An aspartate on a loop, flanked by a tryptophan and a cysteine, marks this site on an arginase family protein from Pseudomonadota. Two neighboring helix ends and a histidine on a strand complete the surface.

The target sequence: MERNAGQYCLSDLEPFSWLSQRWGDCFGILWIDTHPDVMTPKEYENAHAHVLGALMGSGDPELTQRVNQPVPASRIFIAGIHSPNDYERDFIAAHNIRIASPEQVQLKQSGIAEWIKREGITHLAVHFDLDALDYHKFRAVMFARSDKDAPSWDGVAKGKLELDDVVNIISEAESVADIVGLGITEHLPWDAINLRDMLAKLPLFRN

The starting binder, a 113-residue nanobody numbered sequentially along its chain: DVQLQASGGGSVQAGGSLRLSCVASQNISSFRGVGWYRQVPGSQRERVALIAKDYTVYAGSVEGRFTISRDNAKNSIYLQMNNLKPEDSAVYYCRATSYDNYWGQGTQVTVSS

Here is the predicted structure of the unmutated complex.
């Protein structure tokens, strides 16, 4: 058995690295996630939590060696983060990474368009981790039911965004830049059943 | 396949002006980004000005002195450079972006003290 981080957990690493190499200083990343995915190898069982750090040229050498042109922190924007652990908080602060809290996204006060313009980004990749969504509201919308007894998958902080919040921030970004990549990750297998209808609302899939 | 041909460089004394032109081999109205970059020998190219989807941005060192514009009817991109300084001396390259990246061959600007 090789690493837990198999093919699925690394799904955005190589595609976004290729986009960074192609577009250079015109390329940015919108990272919609409860967690910033910047942990080190000592977080082995959370291999997908390393992907953003690796794209920036930081962390596990096995991942960073796949990134030919690291993306500077100035062209990274994280939306939906809340309750970061000490390592995540220190990483964001040390690199001065732009963030928007769930509340800022919900109030349409994220600053995403201003960031795109300031950094001269014309081509944007979007990483969307479904863990950024409020689990109970997401199920209620997709199933027209309330299943509060569904198995808990964590003692970990859960997302607070609604689907419309995610669609809105991506649409705001699209008004000033082209969306050229969209990576969607799912950590809860059973929520994936309803993903198809949600994808129809997003760029690249609705066209 | 798009070809870009840059021109308008030359020598000028500090405080002077130059206008660079870049002509594309095809219609540029669909291009998502057009810009000018400059390079001093031994350094990486740096972005000077960009017209993007719904905004224009300048490098801080040239803001207020340089103006980028495009004329879609003439398939042309321009850089008006005013109040030139010796540190503006470089080879200037135009860039246009659609599905792919296209670069002009460059035009030399030399500003003497």
């Amino acid at each position: 058995m090789e690493r837990n981080a198999g093919q699925y957990c690394l799904s955005d690493l190589e595609p976004f690295s290729w986009l960074s190499q192609r577009w250079g200083d015109c390329f940015g990343i919108l990272w919609i996630d409860t967690h910033p995915d910047v942990m080190t190898p000592k977080e082995y069982e959370n291999a997908h939590a390393h992907v953003l750090g690796a794209l920036m040229g930081s962390g596990d050498p096995e991942l960073t060696q796949r990134v030919n042109q690291p993306v500077p922190a100035s062209r990274i924007f994280i939306a939906g983060i809340h309750s970061p652990n000490d390592y995540e908080r220190d990483f964001i602060a040390a690199h001065n990474i732009r963030i928007a809290s769930p509340e800022q996204v919900q109030l349409k006060q994220s600053g995403i368009a201003e960031w795109i313009k300031r950094e001269g980004i014309t081509h944007l990749a979007v990483h969307f981790d479904l863990d950024a969504l409020d689990y109970h509201k997401f199920r209620a919308v997709m199933f027209a039911r309330s299943d509060k007894d569904a198995p808990s998958w964590d003692g970990v902080a859960k997302g607070k965004l609604e689907l419309d919040d995610v669609v809105n921030i991506i649409s705001e970004a699209e008004s000033v830049a082209d969306i050229v990549g969209l990576g969607i990750t799912e950590h809860l297998p059973w929520d994936a059943i309803n993903l198809r209808d949600m994808l129809a609302k997003l760029p690249l899939f609705r066209n | 396949d798009v070809q870009l041909q840059a021109s308008g460089g030359g020598s000028v004394q500090a405080g002077g002006s130059l206008r660079l032109s870049c002509v594309a081999s095809q219609n540029i109205s669909s291009f998502r980004g057009v810009g000018w970059y400059r390079q001093v020998p031994g350094s990486q190219r740096e972005r000077v000005a960009l017209i993007a989807k719904d905004y224009t941005v300048y490098a801080g060192s040239v803001e207020g002195r340089f103006t980028i514009s495009r004329d879609n009817a003439k398939n042309s991109i321009y850089l008006q450079m005013n109040n030139l300084k010796p540190e503006d001396s470089a080879v200037y390259y135009c860039r246009a972006t659609s599905y792919d990246n296209y670069w002009g061959q460059g035009t030399q600007v030399t500003v003497s003290s």

All structures and binding changes described here are computational predictions, with no measurement to confirm them.

That aspartate is the target's D25, met by the nanobody's Y37, R47 and R95. The binder's CDR2 lies across the target's K117 to T122 and E174 to D178, CDR1 reaches D178, and CDR3 runs along R22 and W23. Each variant is compared with the parent sequence, the best design up to that point.

The first variant combines L50N and Y55L in CDR2, and is predicted to be severely damaging. In the parent sequence, L50 rests on the target's G120 and T122, while Y55 lies against K117, G120 and V176 and hydrogen bonds to the I121 backbone. The variant cannot be placed reliably on the target. Losing either the nonpolar leucine or the tyrosine's ring and hydroxyl could be responsible.

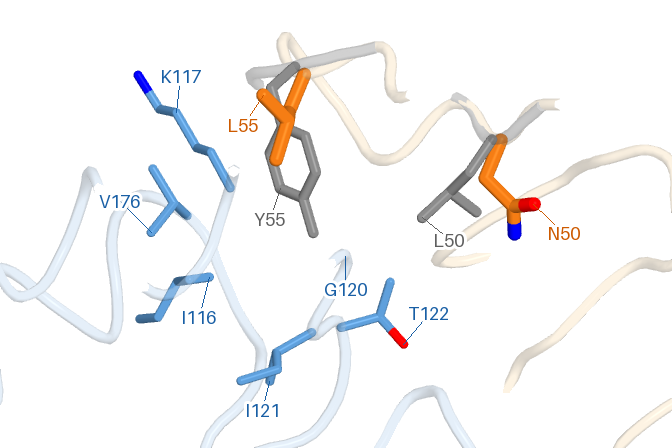
Y55L and L50N overlaid on the parent's pose near target G120, I121 and T122, with old side chains gray, new ones orange and target residues blue. Throughout, dashed lines are the polar contacts of just the one model drawn; the description keeps to bonds found in a majority of the models.

D54G, also in CDR2, is predicted to be advantageous. The aspartate only grazes the target's S175 and V176, and glycine makes no lasting contact, but the binder's adjacent K53 now reaches A177. Glycine may let the loop settle more comfortably, or it may help to remove a negative charge near the target's E174 and D178. D54G enters the parent sequence.

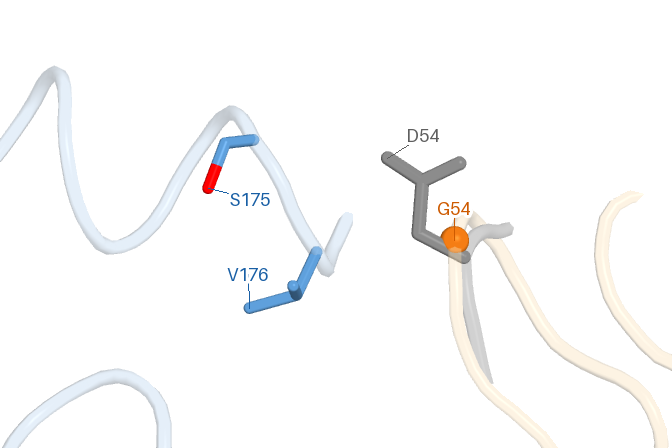
D54G beside target S175 and V176.

For K53L, the prediction is a heavily damaging change. The binder's lysine hydrogen bonds to the target's E174 backbone, lies along S175 to A177 and forms a salt bridge with D178. Leucine keeps only the V176 contact. This helix end probably suits a long side chain with a positive tip that can donate hydrogen bonds.

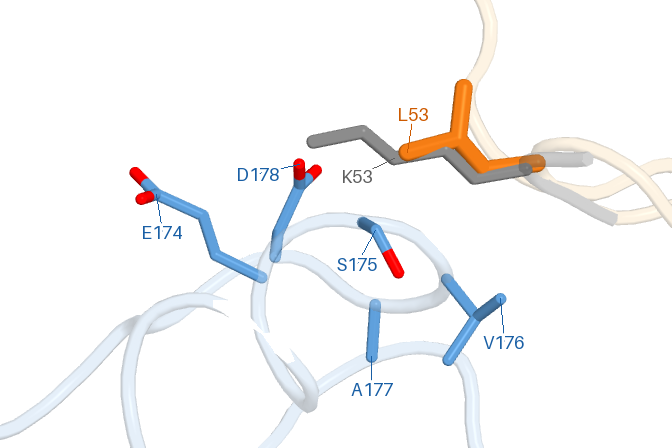
K53L and the target's E174 to D178.

Pairing A52L with V57G in CDR2 is predicted to be very damaging. The binder's A52 just brushes the target's T122, and V57 skims K117, R118 and G120. The variant has no dependable modelled pose, which such light contacts do not explain. Crowding by leucine or a loosened loop are both possibilities.

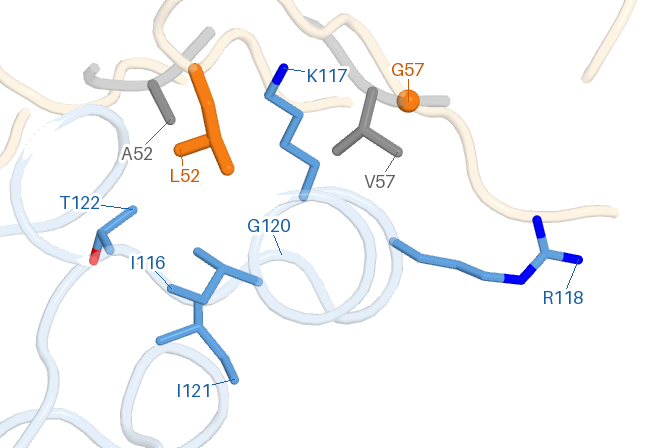
A52L and V57G near target K117, R118, G120 and T122.

K53I, V57A and N101W together are predicted to be strongly damaging. Isoleucine touches the target's V176 and A177 but loses lysine's polar bonds, and alanine only grazes K117. In CDR3, tryptophan trades a hydrogen bond to the target's R22 backbone for contact with W23. The binder's R47 also loses its salt bridge to D25. The result echoes K53L, although the blame cannot be divided.

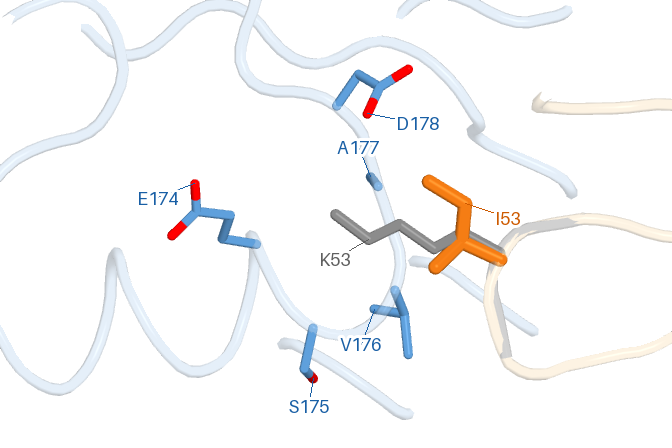
K53I alongside the target's E174 to D178.

A variant carrying R32E in CDR1 and R95G in CDR3 is predicted to be damaging. Glutamate turns a salt bridge with the target's D178 into an encounter between like charges. Glycine gives up R95's salt bridge to D25 and its hydrogen bond to the W23 backbone. The binder's Y37 also lets go of D25, and N101 of R22. Both target aspartates lose a positive partner, a likely source of the cost.

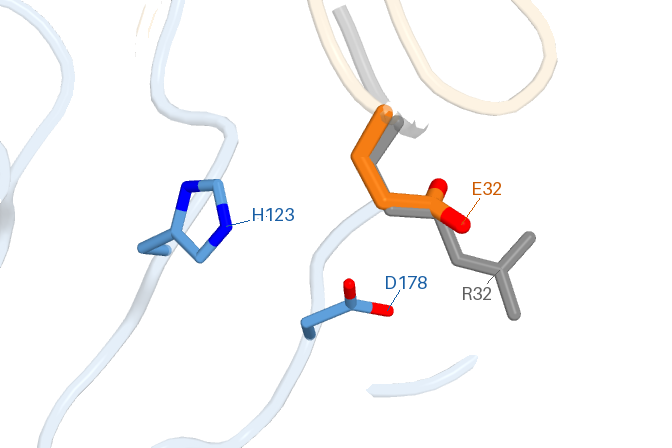
R32E near target H123 and D178.

The prediction for L50I is that it is damaging. Isoleucine stays against the target's G120 but leaves T122, while new backbone hydrogen bonds appear from the binder's R47 to D25 and from S98 to H123. The contacts do not clearly explain the decline, though a side chain that branches closer to the backbone may fit less well.

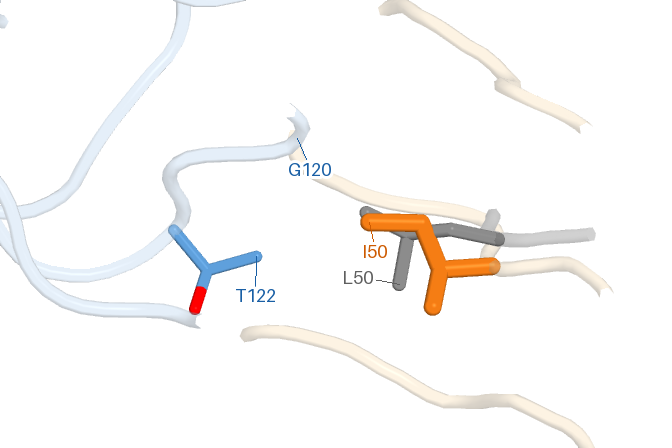
L50I with target G120 and T122.

Combining R32A and G33F in CDR1 with S98R in CDR3 is predicted to be damaging. Alanine abandons the target's D178, and R98, replacing a lightly engaged serine, takes over the salt bridge and bonds to H123 through the backbone. Phenylalanine covers T122, H123 and D178, where glycine hardly reached T122. However, the binder's Y37 detaches from D25 and R47 loses its salt bridge there. The added bulk may shift the binder, gaining on one side of the site at the other's expense.

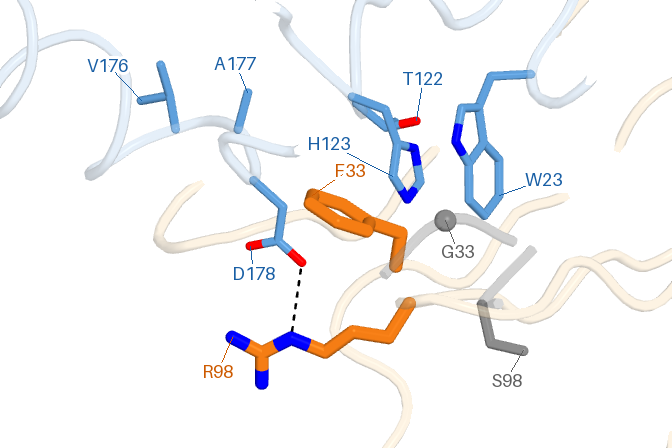
G33F and S98R among target W23, T122, H123 and D178.

With Y55K in CDR2 and Y99R in CDR3, the variant is predicted to be severely damaging. The parent's Y55 sits among the target's I116, K117, G120 and V176, bonded to I121, while Y99 leans on R22 and bonds to it through the backbone. No trustworthy pose emerges. Each change puts a positive charge where an aromatic ring met a basic target residue, so repulsion is plausible.

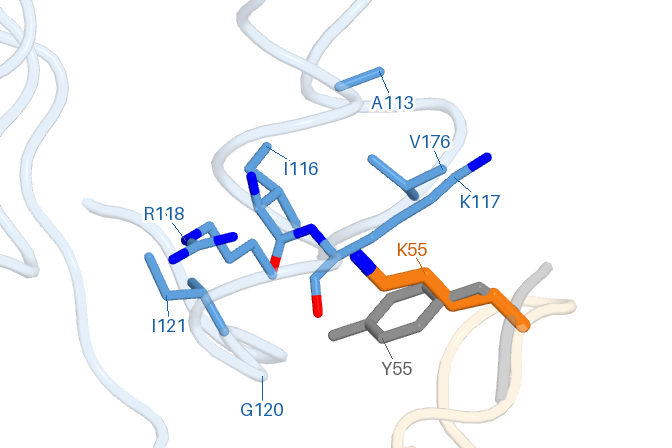
Y55K overlaid on the parent's pose near target I116, K117, G120 and I121.

N101E in CDR3 is predicted to be damaging. Asparagine hydrogen bonds to the target's R22 backbone, whereas glutamate scarcely reaches that residue, and a new backbone bond from the binder's S98 to H123 does not make up for it. An acid near an arginine looks attractive, but glutamate cannot donate a hydrogen bond as the amide can, which may matter more.

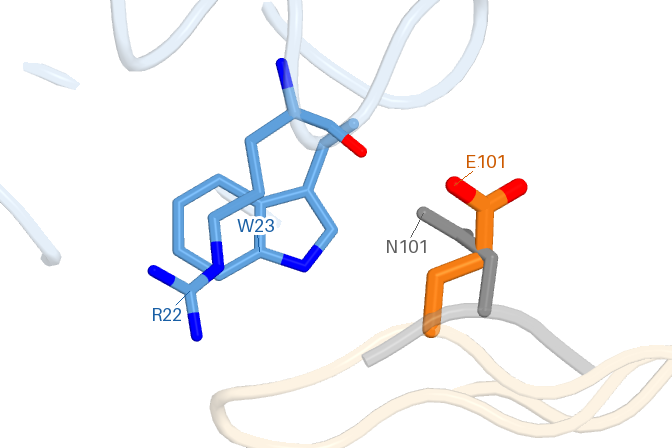
N101E next to target R22 and W23.

The CDR3 pair T97Q and S98G is predicted to be advantageous. Threonine only skims the target's W23, T122 and H123, while the longer glutamine presses against them and hydrogen bonds to T122. Glycine keeps a faint touch on W23, and the binder's R47 gains a bond to the D25 backbone. Better filling at position 97 is a reasonable explanation, though glycine may contribute. Both changes are kept.

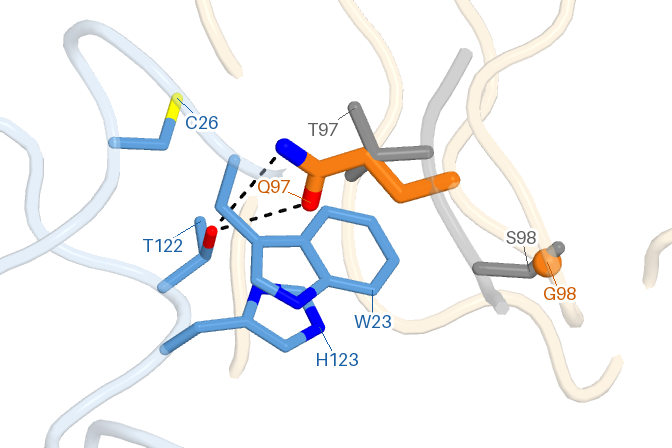
T97Q and S98G facing target W23, C26, T122 and H123.

Making L50Y and Y55W in CDR2 is predicted to be highly damaging. Both enlarge side chains that already lie against the target's G120, and the model finds no convincing arrangement for the complex. There may be too little room, and tryptophan lacks the hydroxyl available for bonding to the target's I121.

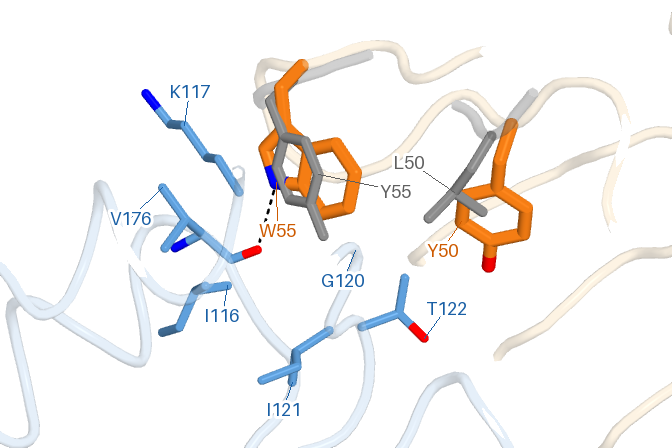
Y55W and L50Y near target K117, G120, I121 and T122.

R32K, A52G and Q97L, one in each CDR, are jointly predicted to be advantageous. Lysine preserves arginine's contact with the target's H123 and salt bridge to D178, and glycine brushes T122 as alanine did. Leucine gives up T122 and nestles against W23, C26 and H123. The binder's L50 shifts from T122 to C26, while K53 loses its D178 salt bridge and R47 its bond to the D25 backbone. A nonpolar cluster around C26 may outweigh those losses, though no change is tested alone. All three join the parent sequence.

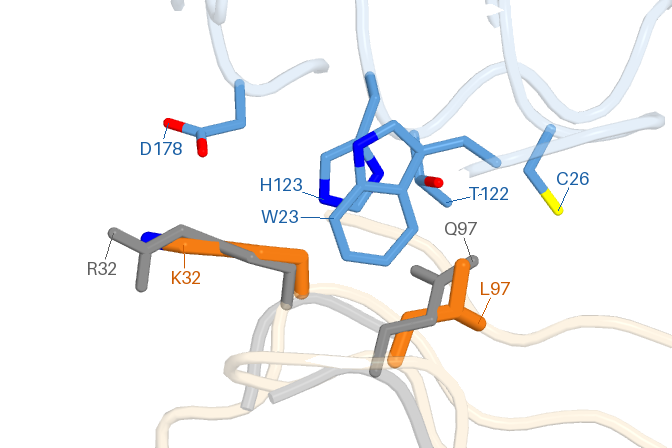
Q97L and R32K with target W23, C26, H123 and D178.

Taken together, K32Y and L50Q are predicted to be damaging. Tyrosine still touches the target's H123 and D178 but cannot form the salt bridge. Glutamine exchanges leucine's contacts with C26 and G120 for a hydrogen bond to the G120 backbone. That bond seems a poor return for the lost charge pair and nonpolar contact.

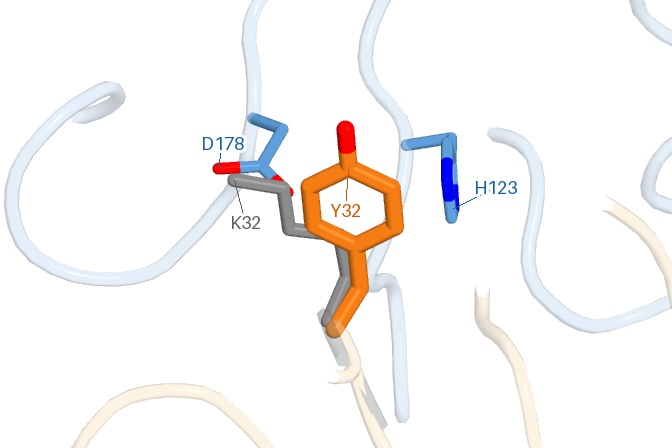
K32Y beside target H123 and D178.

The combination of Y55A, L97F and G98W is predicted to be severely damaging. Alanine removes the side chain that meets the target's K117, G120 and I121. Phenylalanine and tryptophan add bulk beside W23, where leucine fits closely and glycine makes only a glancing contact. The variant's position on the target is unresolved, and either stripping CDR2 or crowding CDR3 could account for that.

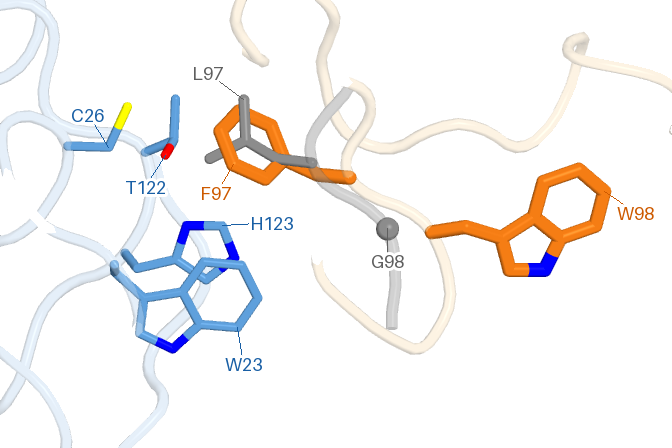
L97F and G98W near target W23, C26, T122 and H123.

The best design carries R32K, A52G, D54G, T97L and S98G. It is predicted to be a large improvement on the start, with a confidently modelled interface.

Its sequence: DVQLQASGGGSVQAGGSLRLSCVASQNISSFKGVGWYRQVPGSQRERVALIGKGYTVYAGSVEGRFTISRDNAKNSIYLQMNNLKPEDSAVYYCRALGYDNYWGQGTQVTVSS

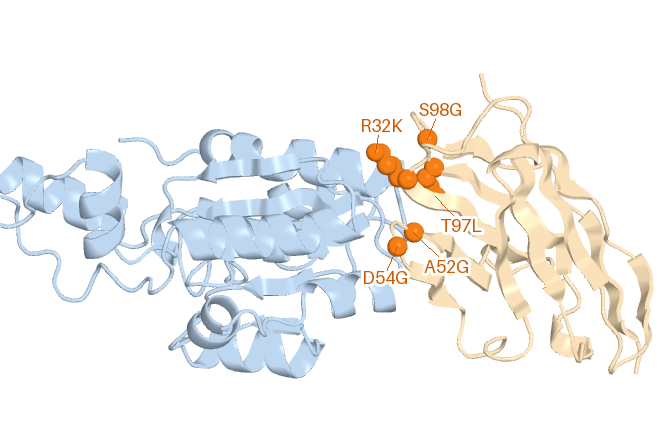
The final complex, with the target pale blue, the binder pale orange and side chains that differ from the start as orange spheres.

The predictions favor a binder that meets this target's aspartates with positive charge: R47 and R95, supported by Y37, at D25, and lysine or arginine at position 32 for D178. They favor K53 against the target's E174 to V176, apparently for more than its salt bridge. The binder's N101, Y99 and D100 hold the target's R22, with the asparagine preferred over glutamate.

Between those polar contacts, the predictions favor leucines at binder positions 50 and 97, covering the target's W23, C26, G120 and H123, and glycines at the lightly engaged positions 52, 54 and 98. Y55 is worth keeping against the target's K117 to I121, since every variant replacing it fares very badly, although always alongside other changes. The things to avoid are nonpolar replacements for K53, an acid facing D178, extra bulk at positions 33, 50, 52 and 98, and new contacts that come at the cost of the hold on D25.